User: The target is a bacterial polymerase beta nucleotidyltransferase domain-containing protein.

Target sequence: MVKKQAPEAVIKYAFFIRKKNPGIKKIYIFGSYAKGTSHQNSDIDLAVVFDHLSDSFDMQVDLMKMRRAFDTRIEPHPFSESDFNPSNPLANEVLRYGVEIV

Starting binder: EELLEAAAASAKYMLAQMEELADEGFSPRVYFKLQRMHRQFLRELEKILDAIEDDGEESEENDRQLAVYKEQGRKMQKVQRRVLRRIRRRARQ

Structure prediction before any mutation:
């Protein structure tokens, strides 16, 4: 049942952004939701790992705007694959406790 | 336009706070706090973009002010990357 822990809207969002951004390698849920400590109003943290990402600010703005059609609790965090390793504290959290969803 | 001016002032204040925090140290705790502050800025930016879209008014001045506001967001990201680089450098030593 690990795959079904993510809300349907989050899964639909993940498929949507993959279609819009072919460079996405992996998408993880992390944070309180992945640890099972979330409550009704908790953010749903998503790590979105790209094979190549030149400007993360513009991408983050775009990903934030796209969530409105799905679930506004979604908090996307773009990474380049080169930054997605244990030396990055946020990436380390995802690698240790995150759940890959699509 | 009054909304954009108030938002720009608030963003400048937030950026100054982030820079002060980054100057105090470079730990994972500092990095996570900087990330939370930047996320707060992004949520405000989202509200501003929605308000402009709903109003249907576009002007050259609004575009210019929005660009200035977005640039403050990019500066916040640079502060985060600076702290991240220091954390990574420390880990290699």
């Amino acid at each position: 049942m690990v795959k079904k822990q993510a809300p349907e809207a989050v899964i639909k969002y993940a498929f949507f952004i993959r279609k819009k951004n072919p460079g996405i390698k992996k998408i993880y849920i992390f944070g309180s939701y992945a640890k099972g400590t979330s409550h009704q109003n908790s953010d749903i943290d998503l790590a979105v790992v790209f094979d190549h990402l030149s400007d993360s600010f513009d991408m983050q703005v775009d990903l934030m705007k796209m969530r409105r059609a799905f679930d506004t609790r979604i908090e996307p965090h773009p990474f380049s694959e080169s930054d997605f390793n244990p030396s990055n504290p946020l990436a380390n959290e995802v690698l240790r406790y995150g759940v890959e969803i699509v | 336009e009054e909304l954009l001016e108030a938002a720009a002032a608030s963003a400048k204040y937030m950026l100054a706070q982030m820079e002060e925090l980054a100057d105090e140290g470079f730990s994972p705790r500092v990095y996570f706090k900087l990330q939370r502050m930047h996320r707060q800025f992004l949520r405000e930016l989202e509200k501003i973009l929605d308000a402009i879209e709903d109003d249907g008014e576009e002007s050259e001045e609004n575009d210019r002010q929005l660009a200035v506001y977005k640039e403050q967001g990019r500066k916040m990201q640079k502060v985060q990357r600076r702290v991240l680089r220091r954390i990574r450098r420390r880990a290699r030593q």

All structures and binding effects discussed here are predicted by computation, not measured.

What does E46->D do? The binder's E46 forms a salt bridge with target R67.

Advisor: It is superior by the score and becomes the parent. D46 keeps that bridge, pairs with target R68 too, hydrogen-bonds to it through the backbone and rests against M64. The shorter acid seems to fit this basic patch better.

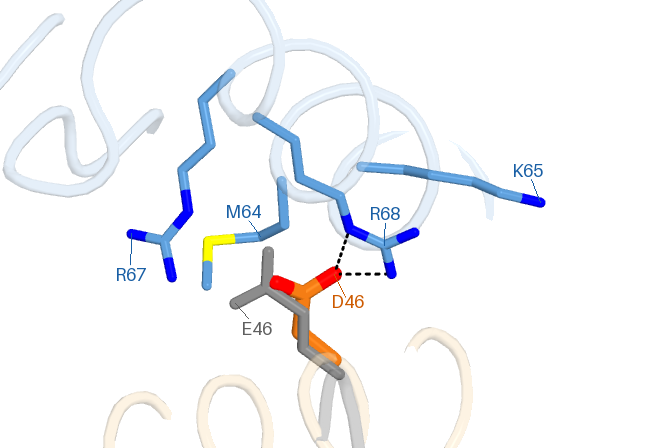
E46->D beside target M64, K65, R67 and R68, with the old side chain gray, the new one orange and target residues blue. Here and below, any dashes link polar atoms that lie close in one sampled model; a bond that most other predictions lack is treated as absent in the text.

User: And L3->A/R29->K/Q77->E? Only Q77 contacts the target, at S56 and F57.

Advisor: This variant is superior by the score, so all three swaps carry forward. E77 keeps those contacts and adds hydrogen bonds to target Q60 and the F57 backbone. That may explain the gain, though no swap is tested alone.

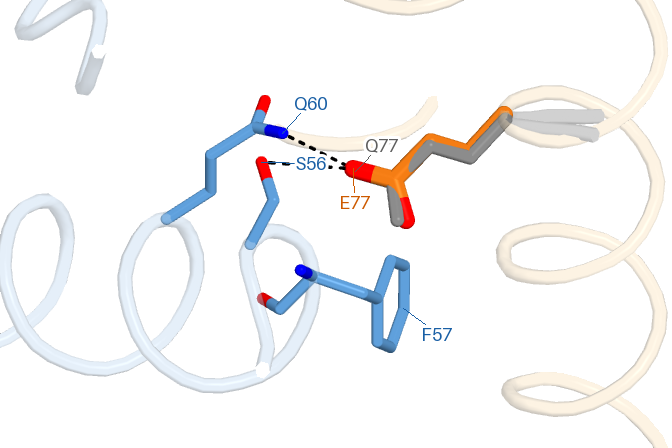
Q77->E with target S56, F57 and Q60.

User: What about L49->F/K70->M/E77->S? L49 grazes target V61, K65 and R68, K70 lies against F57, and E77 holds S56, F57 and Q60.

Advisor: By the score, it is far inferior to the parent. F49 meets target V61 and K65, and M70 meets F57 and V61, but S77 loses the hydrogen bonds. Serine may be too short, or phenylalanine too bulky.

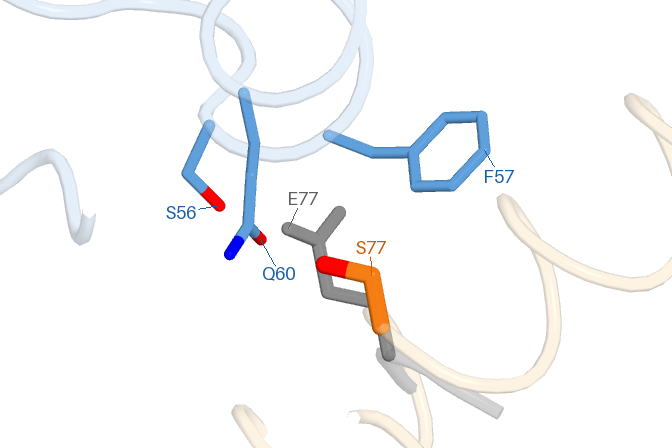
E77->S with target S56, F57 and Q60.

User: How does P28->I/E53->D/I87->Q fare? P28 and I87 flank target P89, while E53 pairs with K65 and R68.

Advisor: It is inferior by the score. I28 still touches target P89, but Q87 hardly does, and D53 keeps only the R68 bridge. Shortening the acid and putting a polar group beside proline could both contribute.

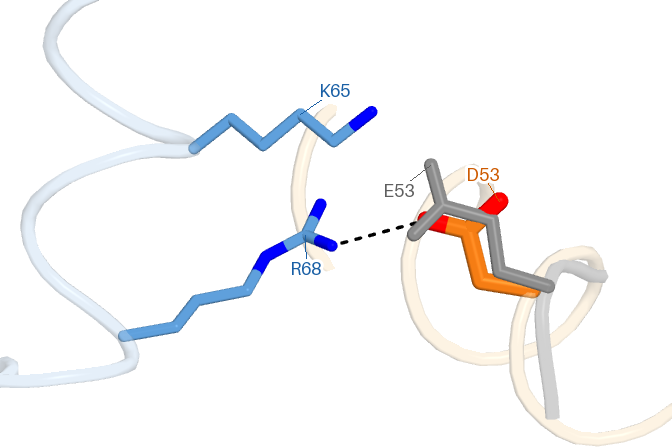
E53->D with target K65 and R68.

User: And H38->I/L45->V/R88->Q? H38 brushes target F57 and Q60, L45 brushes F57 and V61, and R88 contacts D83 and S87.

Advisor: The result is superior by the score and becomes the parent. I38 has no lasting target contact, V45 settles against target F57, and Q88 keeps the S87 hydrogen bond without the D83 salt bridge. The binder's L49 gains target V61 and M64, so closer nonpolar packing is a plausible, unisolated cause.

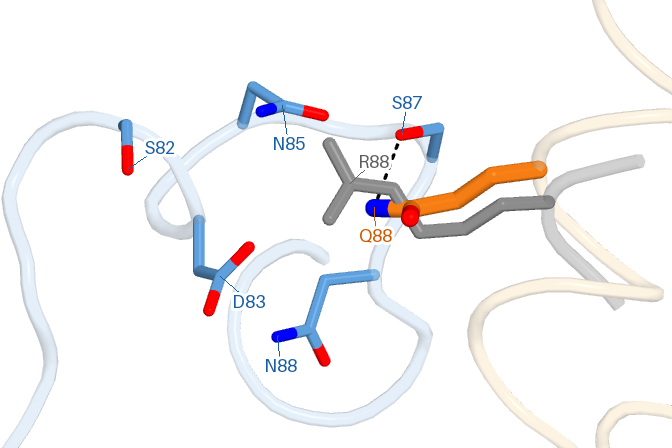
R88->Q with target S82, D83, N85, S87 and N88.

User: What of L66->I? L66, in the binder's third helix, only skims target V61 and K65.

Advisor: That swap is inferior by the score. I66 loses touch with the target, and the binder's R39 trades its bridges to target D43 and D45 for one to E75. The different branching may shift the helices.

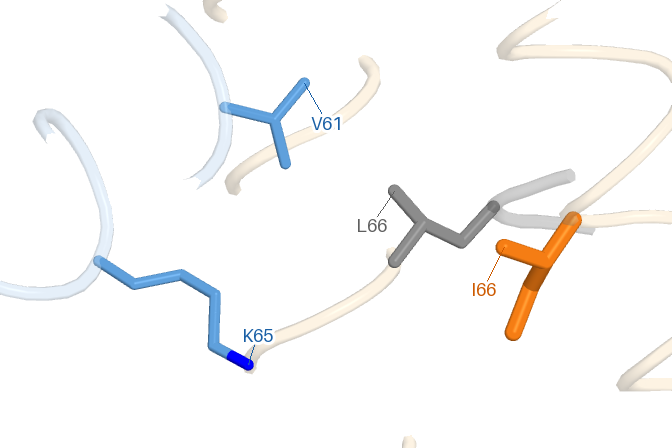
L66->I with target V61 and K65.

User: Does R81->E matter? R81 forms a salt bridge with target D83.

Advisor: By the score, it is level with the parent, which stays. E81 has no stable target contact, suggesting that this bridge is dispensable.

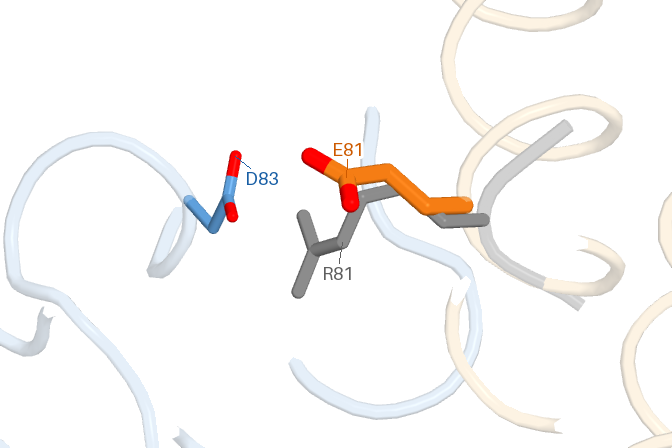
R81->E with target D83.

User: How about L49->F/K70->M/M76->I? L49 now sits against target V61, M64 and K65, K70 contacts D58 and V61, and M76 has no regular partner.

Advisor: This one is far inferior by the score. F49 trades target M64 for R68, M70 lies along F57, D58 and V61 without a salt bridge, and I76 stays unengaged. Both variants containing F49 do badly, hinting at a poor fit, but both also contain M70.

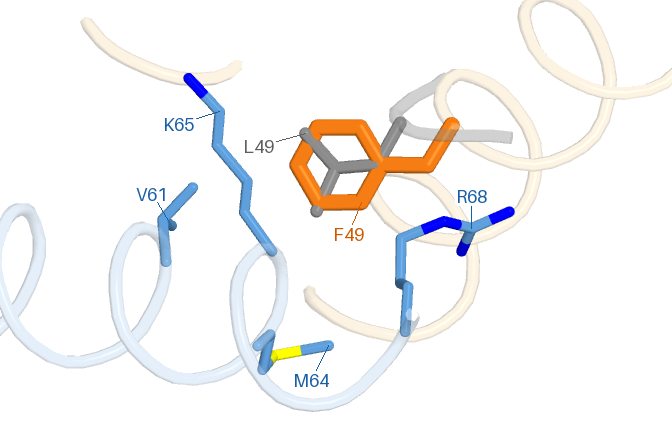
L49->F with target V61, M64, K65 and R68.

User: And E61->T/K70->M/K78->R? Of these, only K70 engages the target, through D58 and V61.

Advisor: It is comparable to the parent by the score and is not kept. T61 and R78 make no persistent contacts, while M70 rests on target F57, D58 and V61. This points toward F49 as the earlier problem.

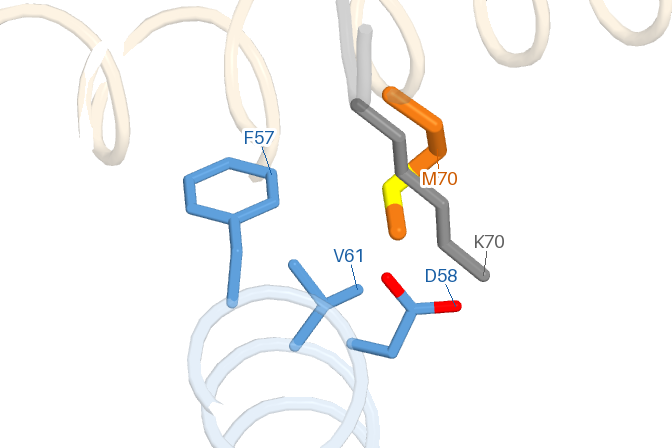
K70->M with target F57, D58 and V61.

User: What happens with L66->F/R74->K/Q88->Y? L66 skims target V61 and K65, R74 bridges D55 and D58, and Q88 hydrogen-bonds to S87.

Advisor: The variant proves far inferior by the score. K74 keeps both bridges, Y88 hydrogen-bonds to target D83 instead, and F66 makes no lasting contact. Either new ring could disturb the fit.

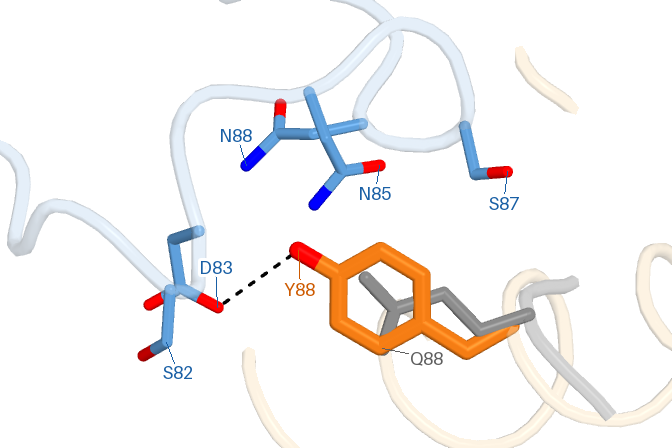
Q88->Y with target S82, D83, N85, S87 and N88.

User: And L49->I/R74->K/I87->L? L49 covers target V61, M64 and K65, R74 pairs with D55 and D58, and I87 grazes S87 and P89.

Advisor: By the score, this is inferior. K74 retains its bridges and L87 meets target P89, but I49 reaches only K65. Isoleucine may fit this patch less well than leucine.

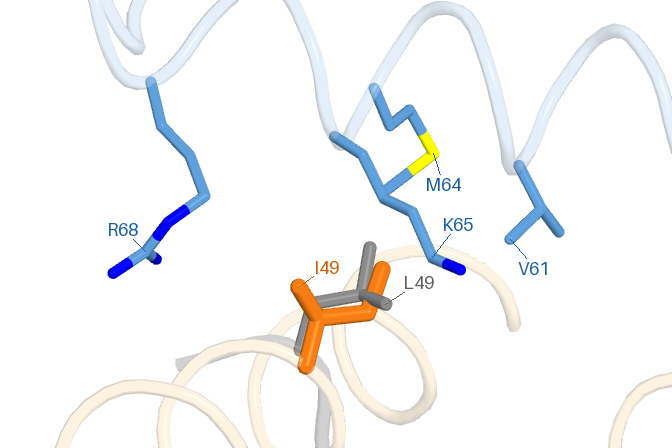
L49->I with target V61, M64, K65 and R68.

User: What about M14->A/E77->N/Q88->R? M14 has no regular target contact, E77 holds target S56 and F57, and Q88 touches S87.

Advisor: It comes out inferior by the score. A14 stays unengaged and R88 regains the bridge to target D83, but N77 keeps only a hydrogen bond to S56. As with serine, a shorter side chain at 77 loses its hold on F57, a possible cause.

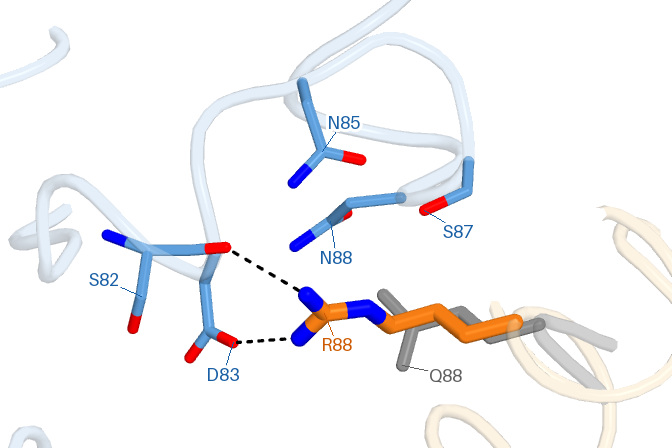
Q88->R with target S82, D83, N85, S87 and N88.

User: What does K70->M do alone, given the lysine's contacts with target D58 and V61?

Advisor: It is about even by the score, and the parent stays. M70 lies against target F57, D58 and V61, so packing may offset the missing salt bridge. The binder's L49 also loses target V61 and M64, so losing those contacts cannot by itself explain other variants' declines.

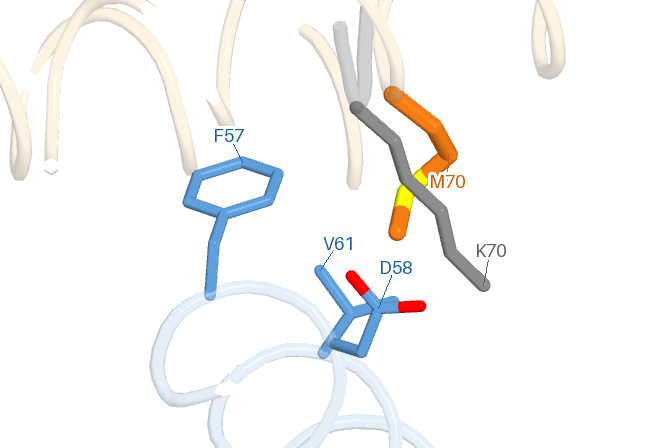
K70->M with target F57, D58 and V61.

User: And F32->L/L49->I/Q88->H? F32 rests on target P89 and L90, L49 on V61, M64 and K65, and Q88 on S87.

Advisor: The combination is inferior by the score. L32 keeps both partners and H88 keeps the hydrogen bond, while I49 again touches only target K65. Isoleucine is a recurring suspect, though never isolated.

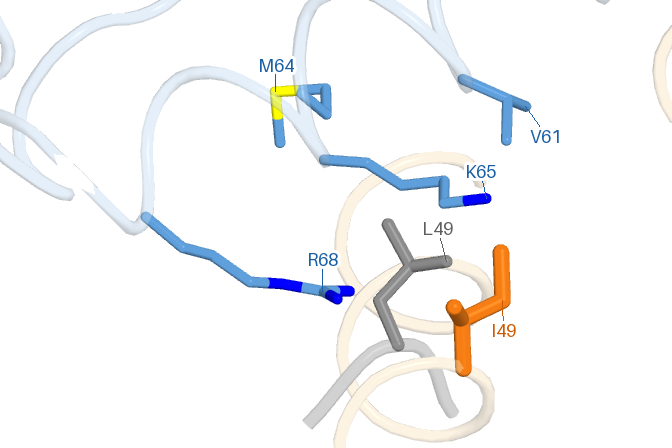
L49->I with target V61, M64, K65 and R68.

User: How does F32->P/R39->K/Q88->I do? F32 covers target P89 and L90, R39 contacts D43, D45 and H77, and Q88 hydrogen-bonds to S87.

Advisor: It is far inferior by the score. P32 loses both contacts, K39 pairs with target D43 and E75, and I88 touches S87 without a hydrogen bond. Proline may also distort the binder's second helix, but the effects cannot be separated.

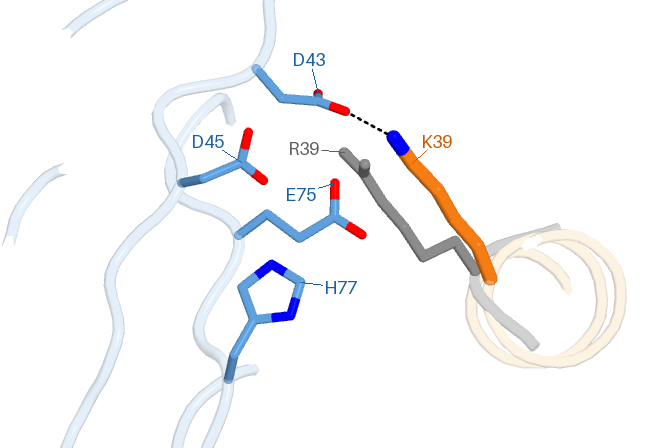
R39->K with target D43, D45, E75 and H77.

User: And F32->W/K70->N/R81->V? F32 contacts target P89 and L90, K70 contacts D58 and V61, and R81 bridges D83.

Advisor: By the score, it is inferior to the parent. W32 keeps both partners, but the binder's P28 loses target P89. N70 touches only target F57, and V81 disengages. Since position 81 tolerates glutamate, the bulky tryptophan or short asparagine seems the likelier cause.

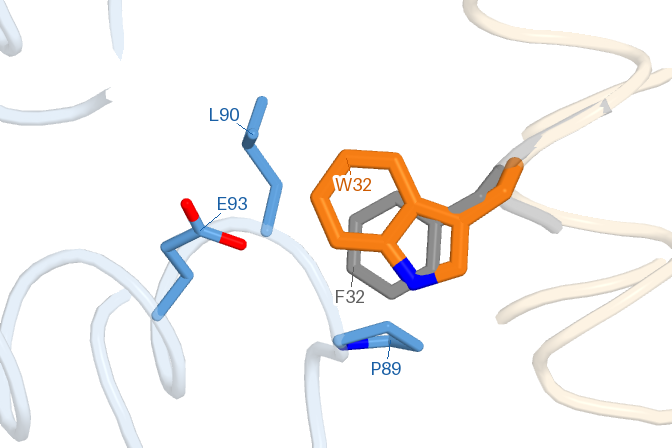
F32->W with target P89, L90 and E93.

User: What about L66->F alone, where leucine lightly touches target V61 and K65?

Advisor: That is far inferior by the score, so it could account for the decline of L66->F/R74->K/Q88->Y. F66 has no stable target contact, and the binder's L49 and K70 both lose target V61. Contacts explain little of so large a drop; leucine may help position the helices.

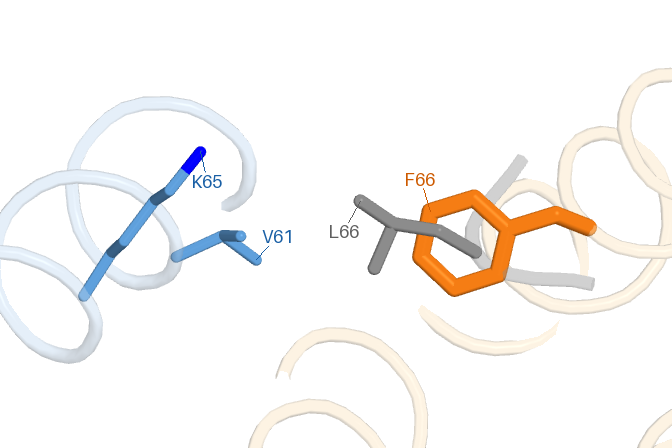
L66->F with target V61 and K65.

User: Which design is best overall?

Advisor: The one carrying L3->A/R29->K/H38->I/L45->V/E46->D/Q77->E/R88->Q. It is far superior to the start by the score, and its interface is predicted with confidence.

Final binder: EEALEAAAASAKYMLAQMEELADEGFSPKVYFKLQRMIRQFLREVDKILDAIEDDGEESEENDRQLAVYKEQGRKMEKVQRRVLRRIQRRARQ

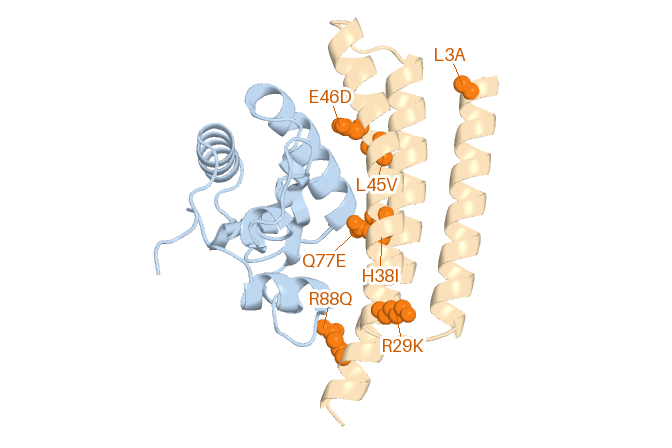
The final complex, with the target pale blue, the binder pale orange and side chains differing from the start as orange spheres.

User: What does this target want from a binder?

Advisor: The predictions favor nonpolar packing ringed by complementary charges. The binder's F41, L42, V45 and L49 cover the target patch of F57, V61 and M64, while P28, Y31 and F32 gather around target P89. Binder acids at 46, 50 and 53 face target R67 and R68, with aspartate preferred at 46. The binder's R39 and R74 meet target aspartates, E77 holds target S56 and F57, and Q88 hydrogen-bonds to target S87.

On the binder, position 70 accepts lysine or methionine, and 81 need not be basic. The clearest thing to avoid is replacing L66 with isoleucine or phenylalanine, despite its slight target contact. With less certainty, because these swaps come in groups, the predictions also disfavor replacing L49 or F32 and shortening E77.